The target is plastocyanin from Hyphomicrobiales, a member of a family of small copper proteins that carry electrons. The binder is a nanobody.

Target sequence: MSVLPRLCLAAGLSLMGTAASAATIEVTIEQLTFKPAVVTARPGDTILWRNKDVMDHTATSKGNFDVVIPSGKSGSTVVKNSGSFDYDCRYHPNMKGRIEVGR

Starting nanobody, the first parent sequence: EVQLLESGGGLVQPGGSLRLSCAASGFSLSEYDTSWVRQAPGKGPEWVSGIYGRKGRPYYADSVKGRFTISRDNSKNTLYLQMNSLRAEDTAVYYCAKHGTSLRRKTGKIYRGQGTLVTVSS

The site consists mostly of loops, which present target L32, V54, M55, D56 and the stretch R90, Y91, H92, P93 and N94, while a strand supplies V68. Residues are numbered sequentially along each chain, not by an antibody scheme. All structures and effects on binding described here come from computation rather than experiment.

## Mutant 1

What do Y52W, S102W and T107L do together?

Predicted affinity falls sharply. In the parent sequence, Y52 in the CDR2 loop lies against target M55 and hydrogen-bonds to target H92, while the other two residues, in CDR3, only graze the site. Tryptophan may be too bulky at 52, but the mutant cannot be placed reliably enough to tell.

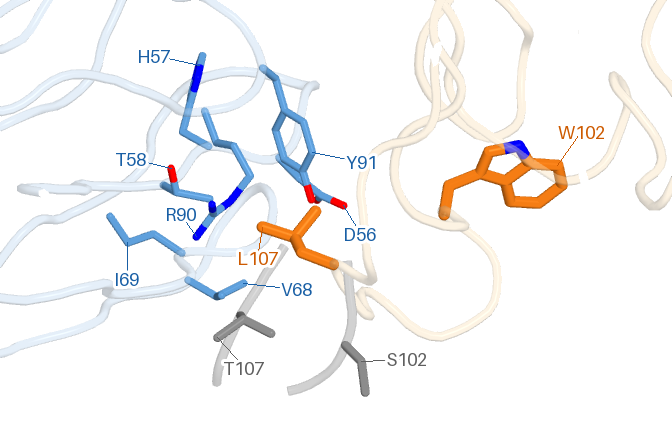
T107L and S102W are overlaid on the parent pose near target V68 and R90, with old side chains gray, new ones orange and target residues blue. Each close-up shows one of several predicted models, with close polar atoms joined by dashes; the text goes by what most predictions agree on, which may be fewer bonds.

## Mutant 2

How do Y52Q, K106R and T107H fare?

Computed binding goes far down, leaving no dependable pose. Binder K106 and T107 only brush target D66 and V68 beforehand, so suspicion rests on glutamine, which offers target M55 less nonpolar surface than tyrosine does.

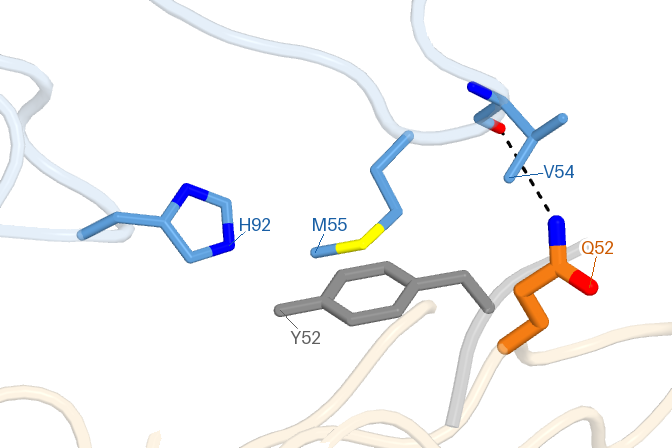
Y52Q is shown with target V54, M55 and H92.

## Mutant 3

What follows from G100A, T107I and K109L, all in CDR3?

The result is a large predicted loss. Binder G100 and K109 originally skim target Y91, and all three changes add nonpolar bulk at the interface's edge. The mutant's placement is uncertain, and such light contacts do not explain the loss.

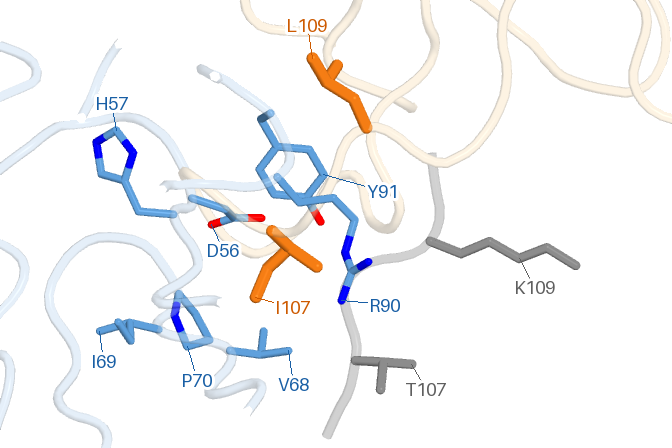
K109L and T107I are overlaid on the parent pose near target V68, R90 and Y91.

## Mutant 4

What happens with Y52M and Y59W in CDR2?

Predicted affinity falls steeply. The two binder tyrosines normally cover target M55, with Y59 also reaching V54. A flexible chain and a larger ring may fit this hydrophobic patch poorly, though no trustworthy pose shows it.

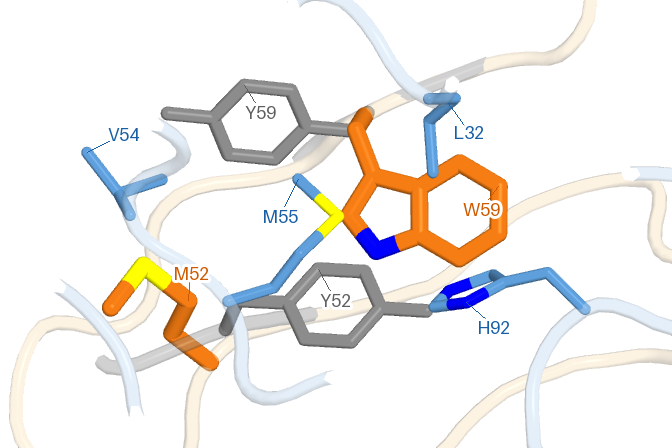
Y59W and Y52M are set on the parent pose beside target L32, V54, M55 and H92.

## Mutant 5

How does the design respond to D33L, Y52F and L103N?

Computed binding goes down markedly, and the pose is unresolved. D33L removes a CDR1 negative charge near target D56, which should ease repulsion, and binder L103 only grazes target P70. Phenylalanine lacks the hydroxyl for bonding to target H92, a plausible cost that is not isolated here.

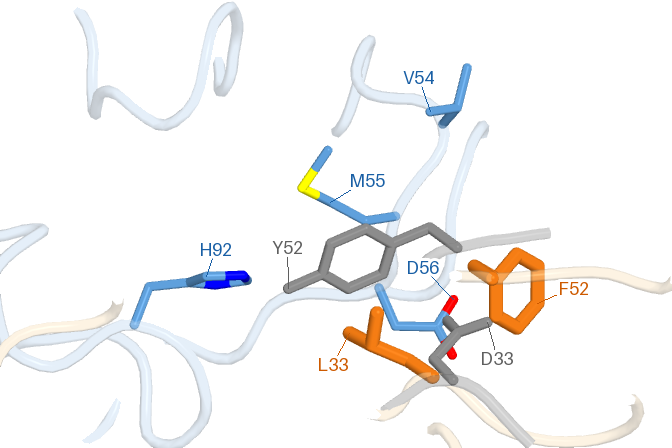
Y52F and D33L are overlaid on the parent pose near target M55, D56 and H92.

## Mutant 6

What is the effect of Y59F with G100R?

They bring a heavy predicted loss, with no clear placement. Phenylalanine retains the ring that covers target V54 and M55. Arginine adds bulk and positive charge near target Y91 and its neighbor R90, which may be the harsher change.

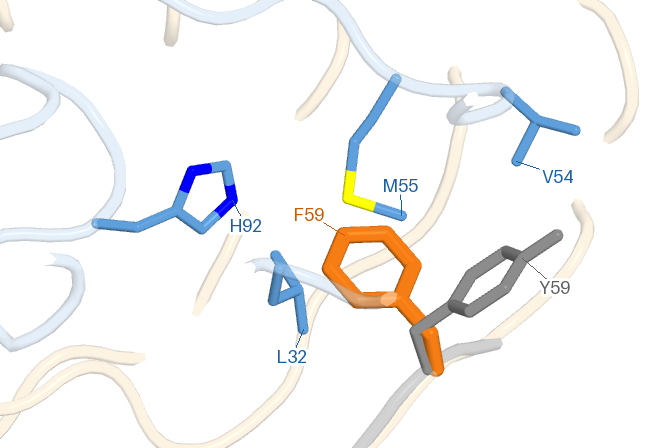
Y59F is set on the parent pose with target L32, V54, M55 and H92.

## Mutant 7

Where do Y59S and T107V lead?

Predicted affinity falls a long way, and the binding geometry is uncertain. Valine is close to threonine in size, whereas serine is probably too small and polar to replace tyrosine against target V54 and M55.

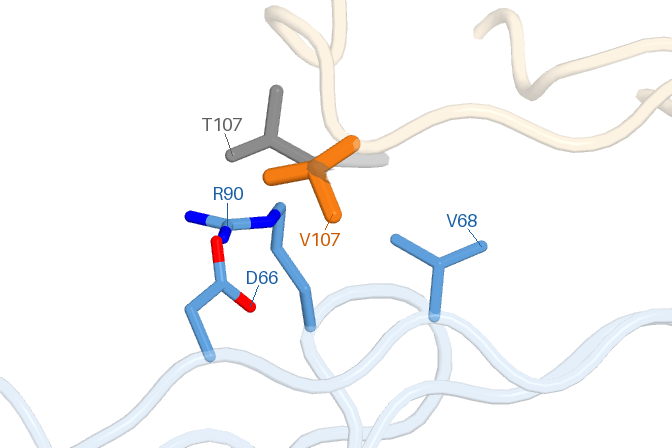
T107V is overlaid on the parent pose near target D66, V68 and R90.

## Mutant 8

What comes of pairing Y52I with I110Y?

A large predicted loss follows. Isoleucine at 52 cannot make the side-chain hydrogen bond to target H92, and a ring at 110 may crowd target Y91, where binder I110 normally rests. Without a reliable pose, both remain guesses.

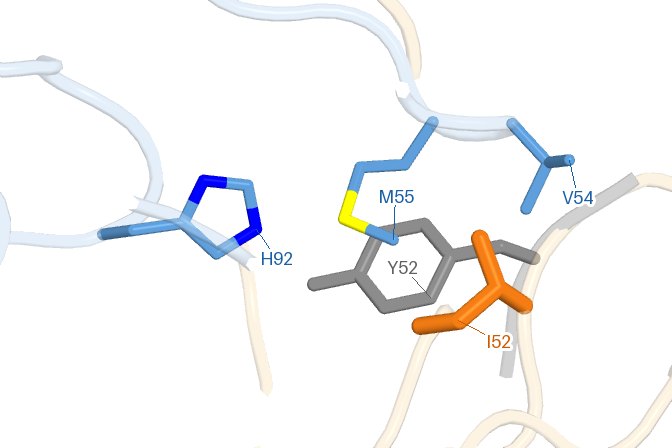
Y52I appears with target V54, M55 and H92.

## Mutant 9

How do Y52M, Y59M and I110D compare with the parent sequence?

Computed binding goes far down, and no convincing complex emerges. Both rings over target M55 disappear, and a charge replaces a nonpolar partner of target Y91, so both patches may suffer.

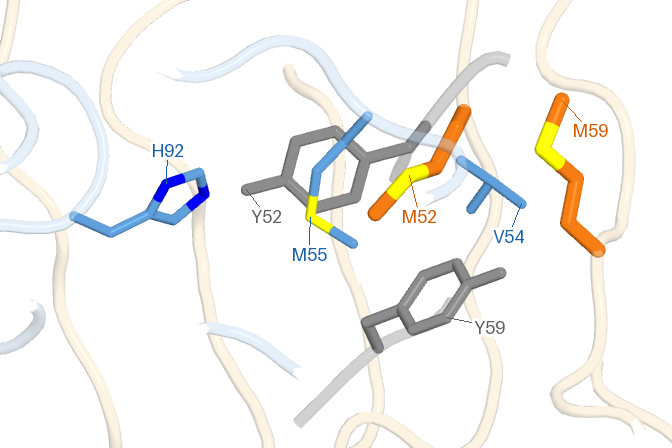
Y52M and Y59M are shown with target V54, M55 and H92.

## Mutant 10

What do Y52L, H99I and T101H do?

Predicted affinity holds about level, and the parent sequence is kept. The pose shifts: binder L52 lies against target V54 and M55 without the hydrogen bond to H92, and binder I99 takes over histidine's contact with target Y91. Position 101 loses its hydrogen bond and packing with target D56. Tyrosine at 52 is therefore replaceable in this setting, perhaps because new nonpolar packing offsets the lost bonds.

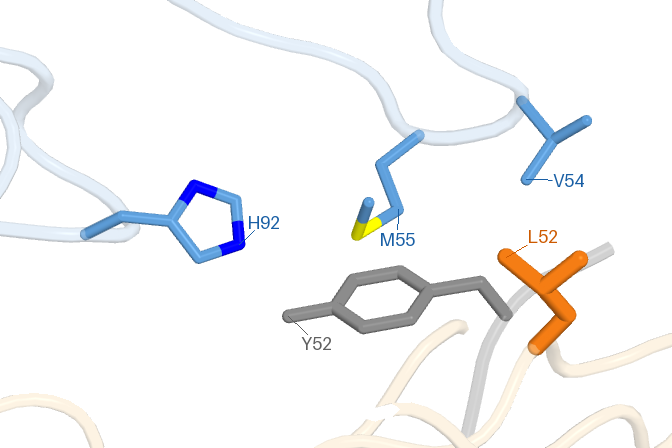
Y52L is drawn with target V54, M55 and H92.

## Mutant 11

What happens when CDR3 takes S102P and L103I?

Computed binding goes down. The original residues only brush target V68 and P70, which explains little. Proline and a beta-branched neighbor may restrict the loop's shape, but the mutant's pose is unclear.

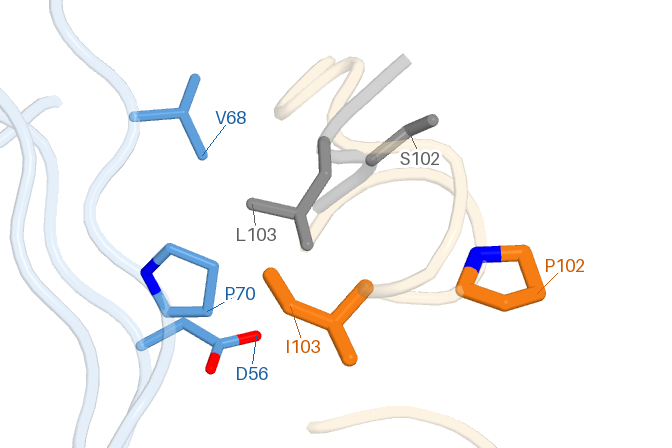
L103I and S102P are overlaid on the parent pose near target D56, V68 and P70.

## Mutant 12

How does Y52M fare alongside G108E?

The predicted loss is large, with no settled placement. Binder G108 hydrogen-bonds through its backbone to target R90, and a side chain could disturb that approach, even one of complementary charge. The loss of tyrosine's bond to target H92 may also contribute.

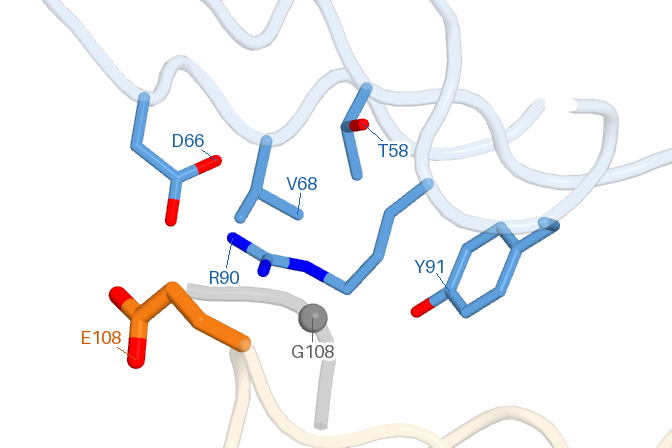
G108E is set on the parent pose near target V68, R90 and Y91.

## Mutant 13

What results from T107Y and G108Y?

Predicted affinity falls sharply. Two large rings now sit where the binder backbone approaches target R90. The new arrangement is uncertain, but together with mutant 12 this suggests little room at 108.

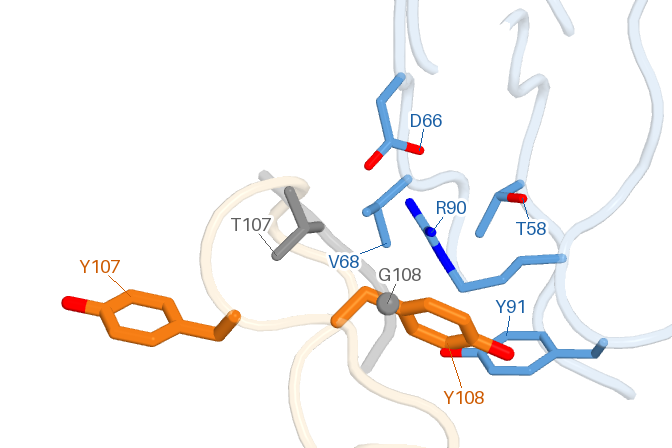
G108Y and T107Y are overlaid on the parent pose near target D66, V68, R90 and Y91.

## Mutant 14

What is the effect of S102R, T107E and I110M?

Predicted affinity rises, and this mutant becomes the parent sequence. Binder M110 keeps the packing against target Y91, where its flexible chain may fit better. Binder E107 moves from grazing target D66 and V68 to lightly touching the oppositely charged R90, while binder R102 makes no lasting contact. Elsewhere, binder Y59 now also reaches target L32. No single change can take the credit.

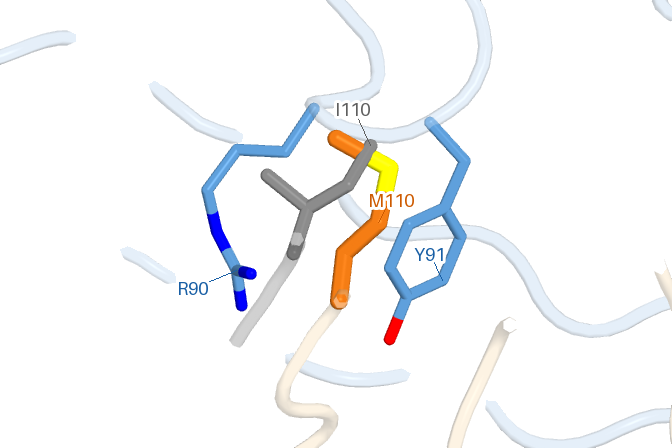
I110M is shown with target R90 and Y91.

## Mutant 15

How do P58L and H99V affect the new parent sequence?

Computed binding goes up, and both changes are carried forward. Position 58 in CDR2 has no stable target contact before or after. Binder V99 rests against target Y91 as histidine did, and a compact nonpolar group may suit that ring better, although an indirect effect of L58 is also possible.

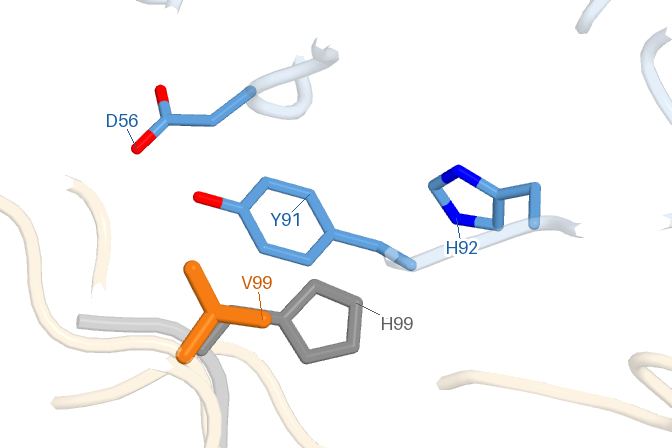
H99V appears with target D56, Y91 and H92.

## Mutant 16

What follows from Y52K, V99F and K109I?

They give a steep predicted loss and an undetermined pose. Lysine puts a charge where tyrosine meets target M55 and H92, and phenylalanine may overfill valine's place beside target Y91. Binder K109 has only a marginal contact to lose.

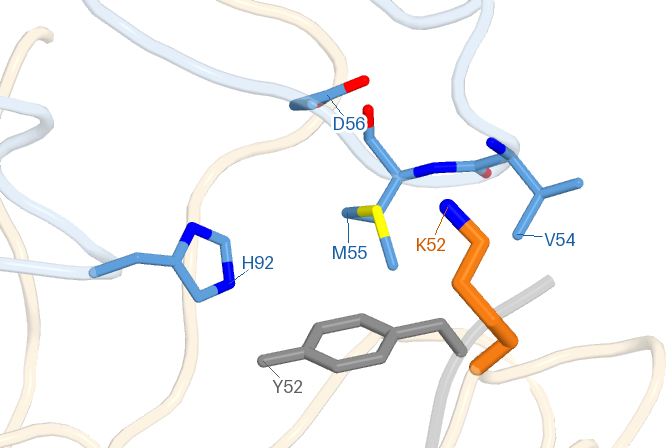
Y52K is overlaid on the parent pose near target V54, M55, D56 and H92.

## Mutant 17

What do Y59G and V99W do together?

Computed binding goes far down. Glycine removes the ring covering target L32, V54 and M55, while tryptophan adds much bulk beside target Y91. Either could explain why no dependable pose is found.

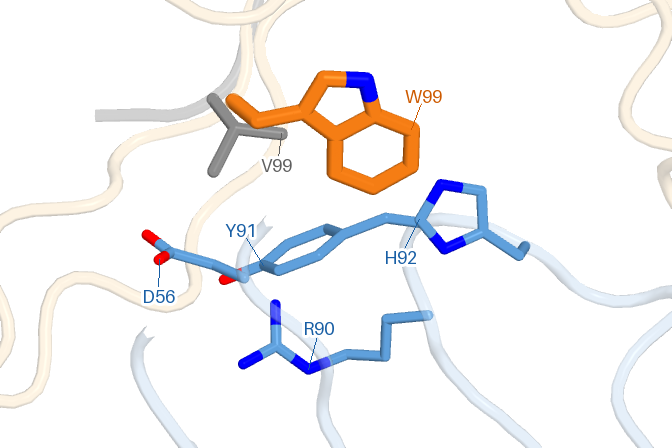
V99W is set on the parent pose near target R90, Y91 and H92.

## What the target wants

The best design is mutant 15, which differs from the start by P58L, H99V, S102R, T107E and I110M and shows a large predicted gain over it.

Its sequence: EVQLLESGGGLVQPGGSLRLSCAASGFSLSEYDTSWVRQAPGKGPEWVSGIYGRKGRLYYADSVKGRFTISRDNSKNTLYLQMNSLRAEDTAVYYCAKVGTRLRRKEGKMYRGQGTLVTVSS

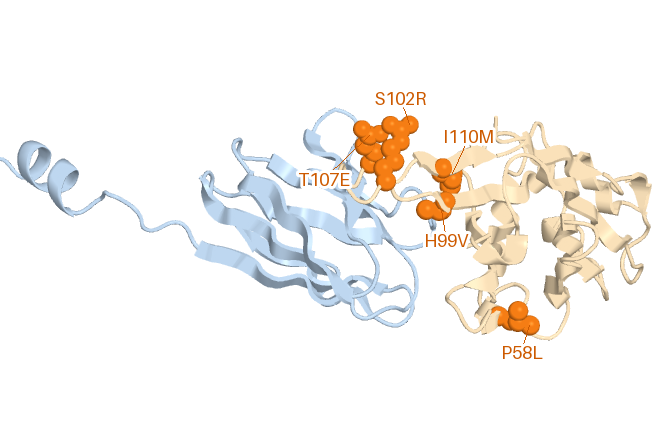
The whole final complex shows the target in pale blue and the binder in pale orange, with side chains that differ from the start as orange spheres.

In this confidently modelled interface, binder framework residue P45 rests on target P93, and binder W47 lies against target L32 and H92, with a backbone hydrogen bond to N94. Neither binder position is varied, so alternatives remain untested.

In CDR2, the predictions favor tyrosine at 59 over target L32, V54 and M55, and tyrosine at 52 to cover target M55 and bond to H92. Leucine at 52 is tolerated in one combination with a shifted pose. In CDR3, they favor moderately sized nonpolar side chains, V99 and M110, against target Y91, and glycine at 108, whose backbone bonds to target R90 and Y91.

The predictions disfavor combinations that replace Y59, put large rings at 99, 108 or 110, or bring charge to 52, 108 or 110. Because every mutant carries several changes, these preferences for individual positions remain inferences.